Interviewer: The target is a STAS/SEC14 domain-containing protein from Hymenobacter.

Target sequence: MIPTPPLPLLQLTPRPDLGILMGRWGFQPGPAQLPAAYEELARVGLREKCCFWLQDIRRRTLNDPQTTQWLLTDFFPDMAAQLGARLCVAYLVGPDLHQQIVTGPAFAPIDSYTGQPFVVGFFGDEGEAISWLTAQQEAAHP

Starting minibinder: MYSSEEFREAVDELVDIMVRAVEEDSRELVNEAFDKAEEILENADGYPPIMMLIFSQVKSLDPELREIGEERYAELKEKGRARRQ

Co-folded model of the target and the binder:
Amino acid sequence: MIPTPPLPLLQLTPRPDLGILMGRWGFQPGPAQLPAAYEELARVGLREKCCFWLQDIRRRTLNDPQTTQWLLTDFFPDMAAQLGARLCVAYLVGPDLHQQIVTGPAFAPIDSYTGQPFVVGFFGDEGEAISWLTAQQEAAHP
Amino acid sequence: MYSSEEFREAVDELVDIMVRAVEEDSRELVNEAFDKAEEILENADGYPPIMMLIFSQVKSLDPELREIGEERYAELKEKGRARRQ
């Protein structure tokens, strides 16, 4: 029997070879766990000077509406300002959630972020998420 | 500057004030919560956790109190940004 280590709430892995910061969410957090997770995400993002993030939330659901609004109106703009560059966040989601996002009004389409200090995309496939982030990198440094 | 334990205690006090503000629908307690939050930000590196906590609680307030809370939130956000520069 091979022991399986417990999953952390958020595992952050800088990938300098890809120019991205990977965040893998191990489970659905309670509200009290979210602030510390976002503090750690901010700290690592600033330390690595990385404005291309992949956030794997396949093991959880979307944030509650208040947290989502805070991310879009406060956290992401503040991170972009501190990084001095546009922040690009690719969410990797499970197939059921991806279908809900694609068919529902919960989030704006990618092109509606034109002129915003950040952009958010949702993907059902890790390769697609990474390809999108690579395209954003090329657009920022042509 | 706060130790880790002092920071935790200060955040617990803030949470208690915010819970009471929501339960009592109290203008005075909303302002006390923001005064406490400002104190924490002056003495510790708690910007994302404190701002997230307060943002969430402000959205739970009844409309009149929410207007006050949003104004105080914007002021606190500006002070936090100035500190980080």
């Amino acid at each position: 029997m091979i022991p399986t280590p417990p999953l952390p709430l958020l595992q952050l892995t800088p990938r300098p070879d890809l120019g991205i910061l990977m965040g893998r969410w191990g489970f659905q957090p309670g509200p009290a766990q979210l602030p510390a997770a976002y503090e750690e995400l901010a700290r690592v993002g600033l330390r690595e000077k990385c404005c291309f993030w992949l956030q794997d939330i396949r093991r959880r659901t979307l944030n509650d509406p208040q947290t989502t609004q805070w991310l879009l109106t406060d956290f992401f703009p503040d991170m972009a300002a501190q990084l001095g560059a546009r922040l690009c966040v690719a969410y990797l989601v499970g197939p059921d959630l991806h279908q809900q996002i694609v068919t529902g009004p919960a989030f704006a389409p990618i092109d509606s972020y034109t002129g915003q200090p950040f952009v958010v995309g949702f993907f059902g496939d890790e390769g697609e998420a990474i390809s999108w982030l690579t395209a954003q990198q090329e657009a920022a440094h042509p | 500057m706060y130790s880790s334990e002092e920071f935790r205690e200060a955040v617990d006090e803030l949470v208690d004030i915010m819970v009471r503000a929501v339960e009592e629908d109290s203008r005075e307690l909303v302002n006390e919560a923001f005064d406490k939050a400002e104190e924490i930000l002056e003495n510790a590196d708690g910007y994302p956790p404190i701002m997230m906590l307060i943002f969430s609680q402000v959205k739970s307030l009844d409309p009149e109190l929410r207007e006050i809370g949003e104004e105080r939130y914007a002021e606190l956000k500006e002070k936090g940004r100035a500190r980080r520069q």

Designer: All structures and effects here are computed predictions, and real binding may differ.

Interviewer: Binder P48 and M51 graze target E39 and W70, respectively. How does P48E/M51A affect binding?

Designer: Predicted binding suffers, and the mutant has no reliable placement on the target. Glutamate may repel E39, while alanine offers W70 less hydrophobic surface. The starting design remains our template.

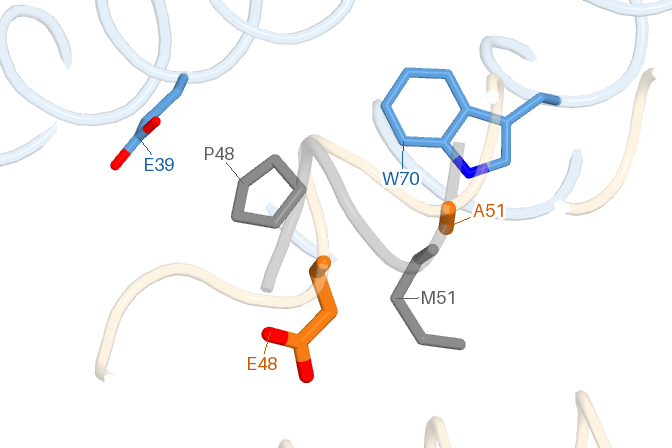
P48E/M51A overlaid on the template's pose near E39 and W70, with old side chains gray, new ones orange and target residues blue. Only one of the repeated predictions is pictured each time, with dashes for its possible hydrogen bonds; the text follows the consensus of the predictions, so the two can differ.

Interviewer: Binder loop residue D45 brushes target E39, and M52 nestles among target L34, P35, Y38, T67 and W70. Is binding diminished in D45R/M52L?

Designer: Yes, it is predicted to fall, with the docking uncertain. Arginine should suit acidic E39, so branched leucine may fit that pocket poorly, though neither substitution is isolated.

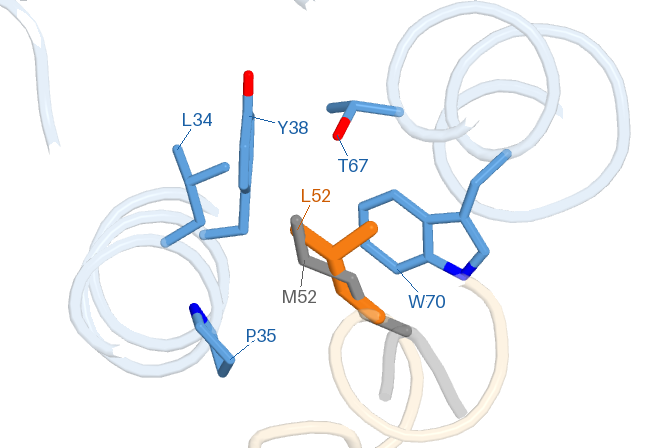
M52L with target L34, P35, Y38, T67 and W70.

Interviewer: Binder Y47 skims target D78, and R84 skims target L46 and Q82. If Y47F/R84G were the only change, would binding stay the same?

Designer: No, it is expected to decrease, and no dependable complex emerges. Such faint contacts explain little, although glycine could loosen the end of helix 4.

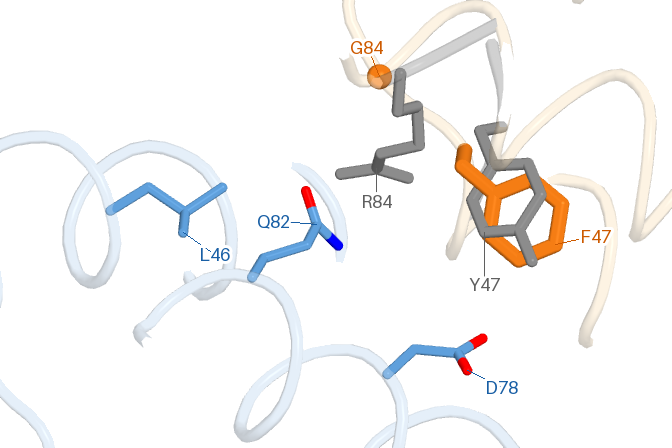
Y47F/R84G with target L46, D78 and Q82.

Interviewer: Binder F55 rests against target Q69 and W70, while R81 forms a salt bridge with target D78. Would F55W/R81Y hurt the grip?

Designer: Yes, the modelled grip weakens and the placement becomes doubtful. Tyrosine cannot replace the charge pairing, and tryptophan may be too bulky.

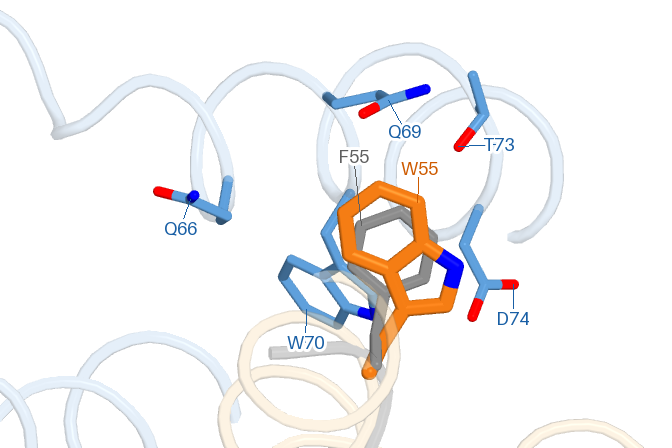
F55W with target Q66, Q69, W70, T73 and D74.

Interviewer: Binder M52 fills its pocket, and Y73 hydrogen-bonds to target W70 and D74. Characterise the effect of M52Q/Y73F.

Designer: It is unfavourable in the prediction, which settles on no clear arrangement. Phenylalanine lacks the hydroxyl for those bonds, and glutamine may be too polar for a largely hydrophobic pocket.

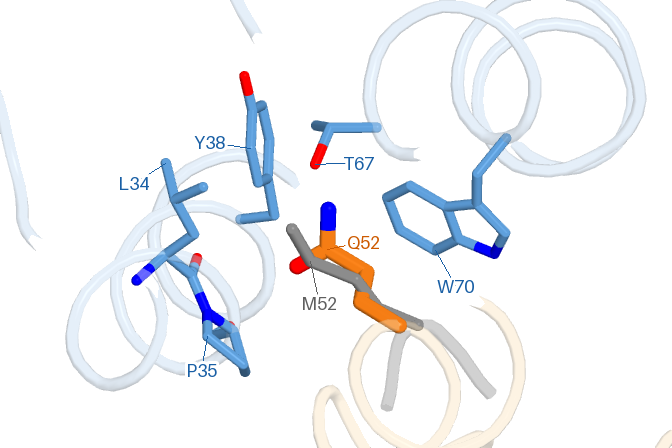
M52Q overlaid on the template's pose, with target L34, P35, Y38, T67 and W70.

Interviewer: Binder M52 and F55 both lean on target W70. Does M52F/F55L diminish binding?

Designer: Yes, computed binding drops, without a trustworthy pose. Both positions stay hydrophobic, so shape may matter, but I cannot say which is responsible.

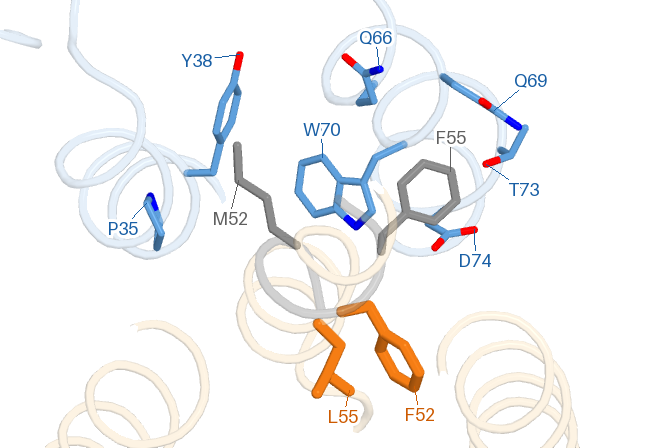
M52F/F55L with target P35, Y38, Q69 and W70.

Interviewer: Binder F55 lies against target Q69 and W70, and R84 just reaches target L46 and Q82. With F55Y/R84E, would binding be unchanged?

Designer: No, I expect a decrease, and the docking is unresolved. The added hydroxyl may be hard to accommodate, or glutamate may be unwelcome near target D78.

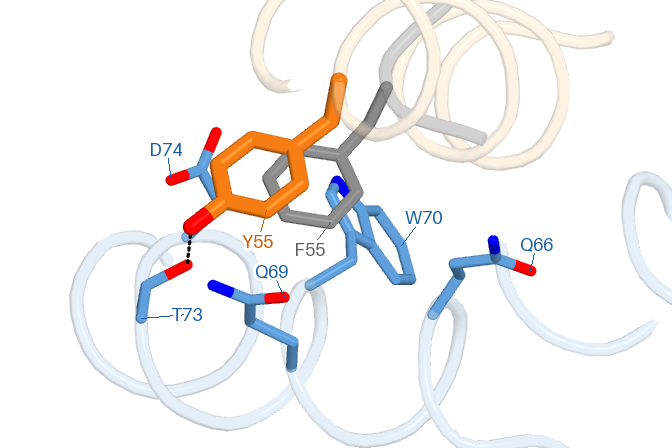
F55Y with target Q66, Q69, W70, T73 and D74.

Interviewer: Binder Y73 bonds to target W70 and D74, whereas R84 has only glancing contacts. Would Y73R/R84K hurt the grip?

Designer: Yes, a weaker grip is predicted, with no convincing placement. R84K keeps its charge, so I suspect the loss of Y73's ring and hydroxyl.

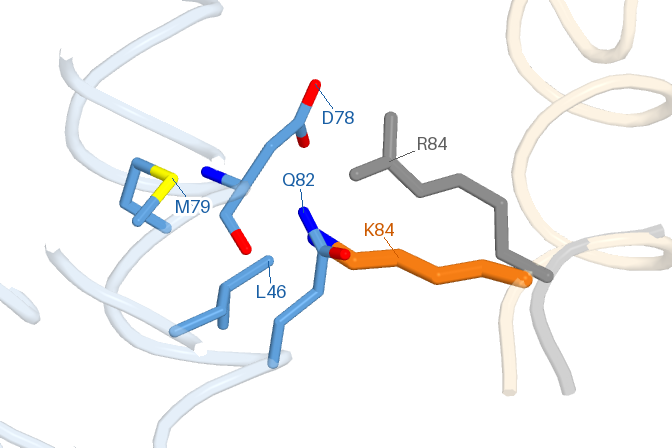
R84K overlaid on the template's pose, with target L46, D78, M79 and Q82.

Interviewer: Binder D45 grazes target E39, and Y73 sits against target D74. What does D45E/Y73K do?

Designer: Modelled binding suffers, and the pose is unreliable. Lysine could pair with D74, but charge seems a poor replacement for tyrosine's fit. The template stays.

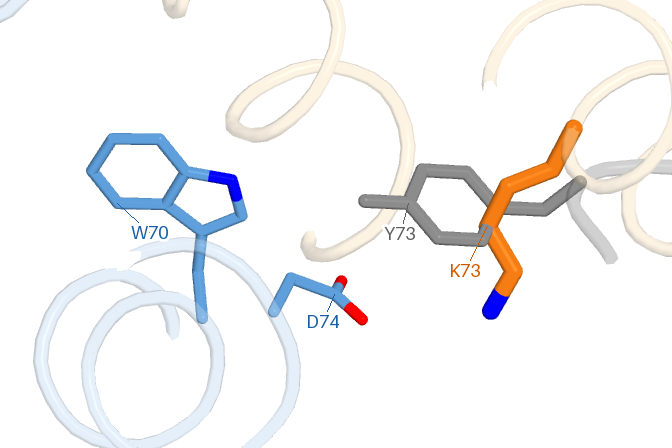
Y73K with target W70 and D74.

Interviewer: In helix 3, binder P49 contacts target P35 and E39, and K59 contacts target Q66. Is binding diminished in P49Y/K59N?

Designer: No, it is greatly enhanced in the prediction, and this becomes the template. Y49 covers target P35, A36 and E39, with a backbone hydrogen bond to E39. N59 still meets Q66, and binder P48 gains target F75. The ring's broader surface plausibly helps, as may the backbone NH that proline lacks, though K59N could contribute.

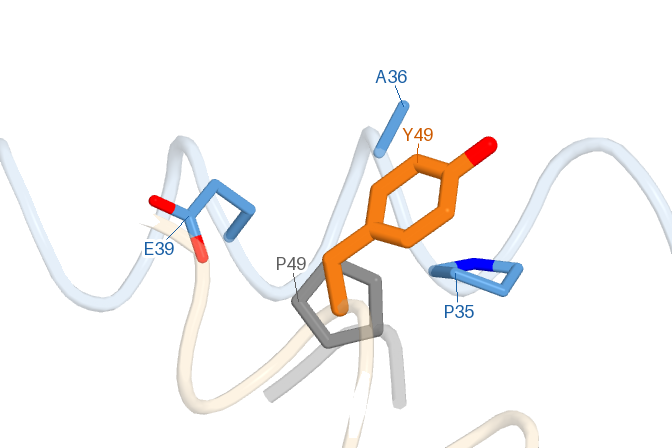
P49Y with target P35, A36 and E39.

Interviewer: Binder D12, in helix 1, has no lasting target contact, while N59 touches target Q66. If D12E/N59S were the only difference, would binding hold?

Designer: No, it is predicted to fall sharply. S59 hydrogen-bonds to Q66, but binder Y73 loses its packing against target D74, and K77 its salt bridge there. One new bond apparently cannot offset those distant losses, whose cause is unclear.

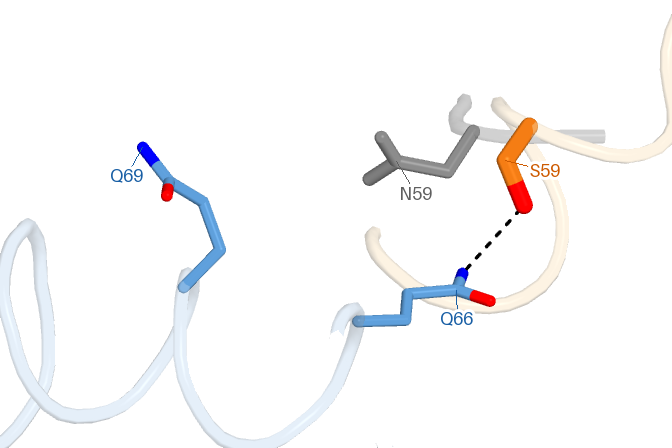
N59S with target Q66 and Q69.

Interviewer: Binder M52 occupies its pocket, and F55 now spans target Q66, Q69 and W70. Would M52N/F55Y hurt the grip?

Designer: Yes, severely, according to the prediction, which finds no dependable docking. Short, polar asparagine probably underfills the pocket, and F55Y again accompanies a decline.

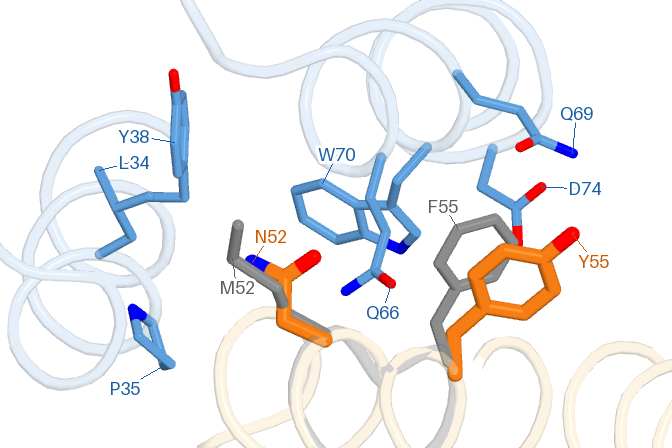
M52N/F55Y overlaid on the template's pose, with target L34, P35, Y38, Q69 and W70.

Interviewer: Binder M52 contacts target L34, P35, Y38, T67 and W70, and S56 hardly reaches target Q66. Characterise M52Y/S56M.

Designer: Predicted binding improves, making this the template. Y52 keeps all those neighbours and adds a hydrogen bond to T67, while M56 settles against Q66. Tyrosine may both fill the pocket and satisfy a polar partner, which phenylalanine could not do, but the credit belongs to the pair.

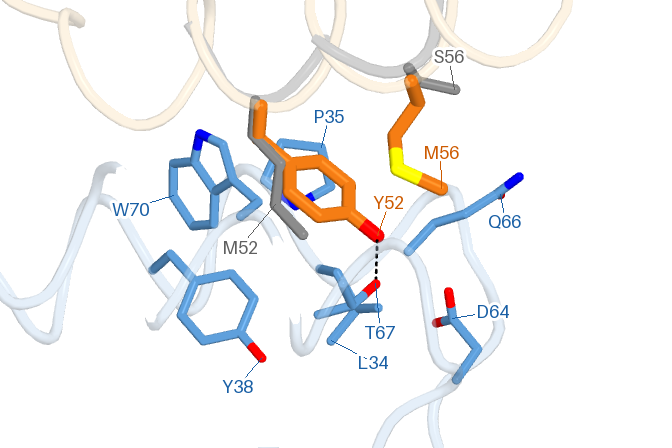
M52Y/S56M with target L34, P35, Y38, Q66, T67 and W70.

Interviewer: Binder Y49 covers target P35, A36 and E39, and F55 meets target Q69 and W70. Does Y49R/F55A diminish binding?

Designer: Yes, the expected loss is large. R49 keeps those neighbours and gains a salt bridge to E39, but A55 scarcely reaches W70. The lost aromatic packing likely outweighs the new charge pair.

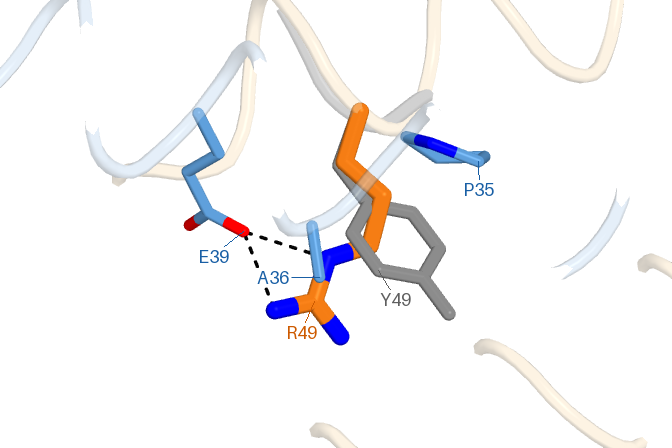
Y49R with target P35, A36 and E39.

Interviewer: Binder P48 sits against target E39 and F75, and M51 brushes target W70. Would P48G/M51L leave binding the same?

Designer: No, computed binding drops steeply and the placement is uncertain. Glycine gives up proline's packing surface and rigidity, which may unsettle this end of helix 3, although M51L could also matter.

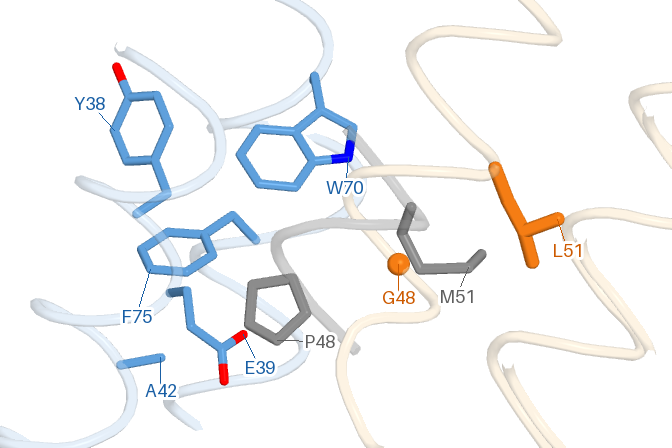
P48G/M51L overlaid on the template's pose, with target E39, W70 and F75.

Interviewer: Binder P48 touches target E39 and F75, while Y73 bonds to target W70 and D74. Would P48Q/Y73M hurt the grip?

Designer: Yes, it is predicted to weaken greatly, leaving no credible pose. Methionine cannot reproduce the hydroxyl's bonds, and glutamine may suit F75 less well than compact proline.

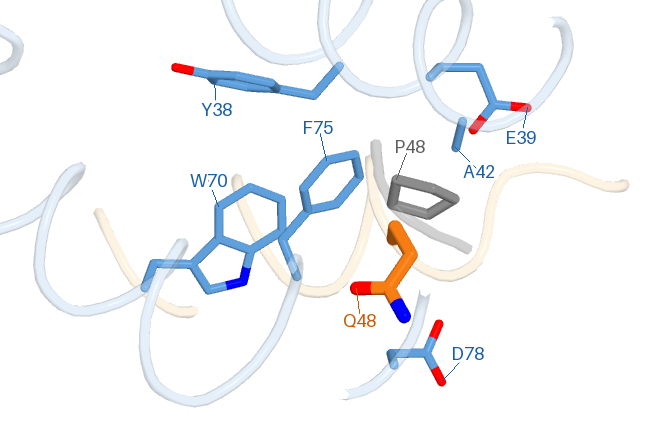
P48Q overlaid on the template's pose, with target E39, A42, W70 and F75.

Interviewer: Binder N43, in helix 2, and Q57, in helix 3, make no persistent target contact. What is the effect of N43K/Q57F?

Designer: Predicted binding is essentially unaltered. Neither new side chain engages the target, which probably explains it. The template stays.

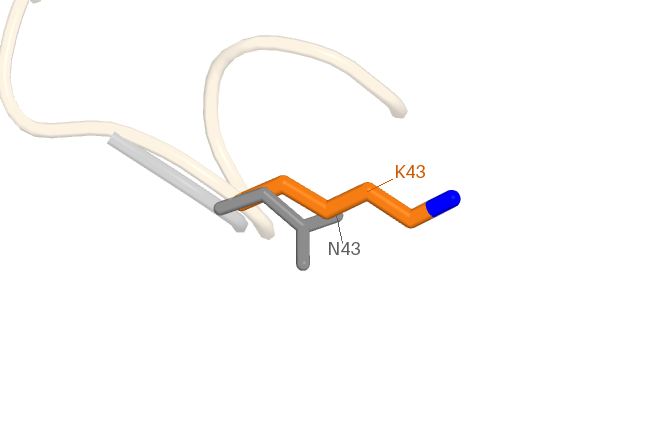
N43K, with no target residue close enough to show.

Interviewer: Binder Y49 lies over target P35, A36 and E39, and L53 also contacts P35. Is binding diminished in Y49N/L53V?

Designer: Yes, markedly so in the model, and the docking is doubtful. Both side chains shrink, probably uncovering P35, and valine is also less suited to a helix.

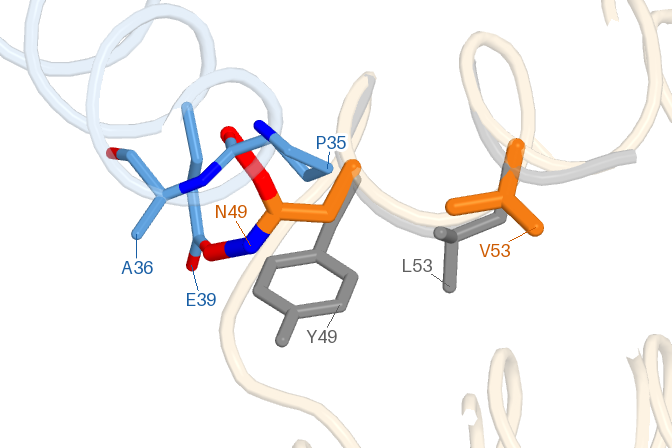
Y49N/L53V with target P35, A36 and E39.

Interviewer: In the binder's loops, G46 grazes target E39 and D62 has no regular target contact. If G46A/D62P were the only difference, would binding stay the same?

Designer: No, it is expected to increase, so both are kept. A46 still only skims E39, and P62 stays off the target. Binder P48 gains target A42, while R84 loses a salt bridge to target D78. These contacts don't clearly explain the gain; stiffer loops might.

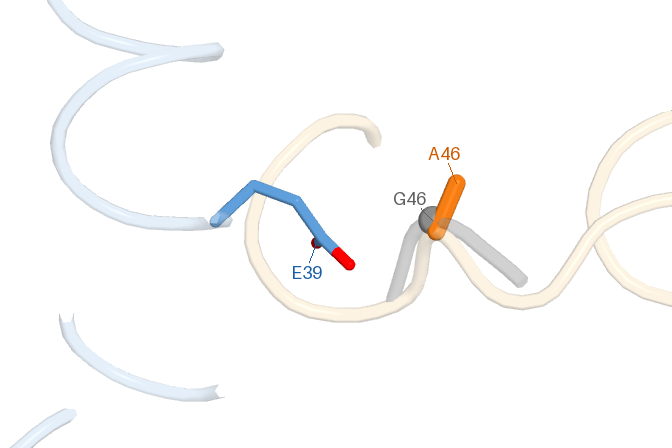
G46A with target E39.

Interviewer: Which design comes out best overall?

Designer: That last mutant, carrying G46A/P49Y/M52Y/S56M/K59N/D62P. It is predicted to bind far better than the start, with a confidently modelled interface.

Final sequence: MYSSEEFREAVDELVDIMVRAVEEDSRELVNEAFDKAEEILENADAYPYIMYLIFMQVNSLPPELREIGEERYAELKEKGRARRQ

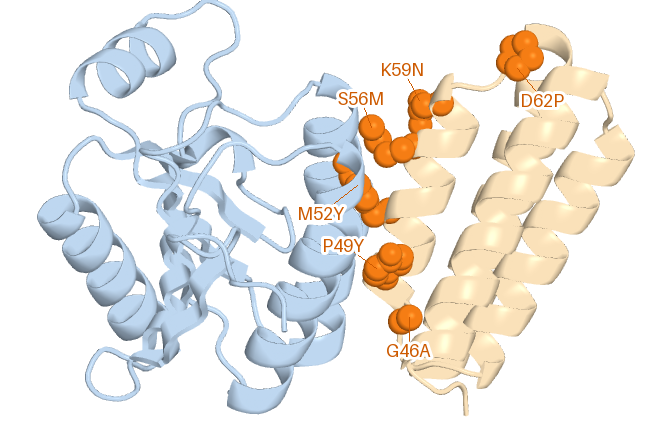
The final complex, with the target pale blue, the binder pale orange and side chains that differ from the start as orange spheres.

Interviewer: What does this target want from a binder?

Designer: The predictions favour broad, ring-rich packing from binder helix 3. Tyrosine at 52 fills the pocket of target L34, P35, Y38, T67 and W70 and bonds to T67. Tyrosine at 49 covers P35, A36 and E39, and proline at 48 fits against E39, A42 and F75. Phenylalanine at 55 meets Q66, Q69 and W70, with methionine at 56 against Q66.

From helix 4, they favour tyrosine at 73, bonding to target W70 and D74, and positive charges at 77 and 81, pairing with target D74 and D78. Less flexible loops may help too.

They argue against replacing P48, F55 or Y73, putting small polar residues at 49 or 52, and sacrificing packing for one new salt bridge or hydrogen bond. Because the substitutions come in pairs, each single-position preference remains an inference.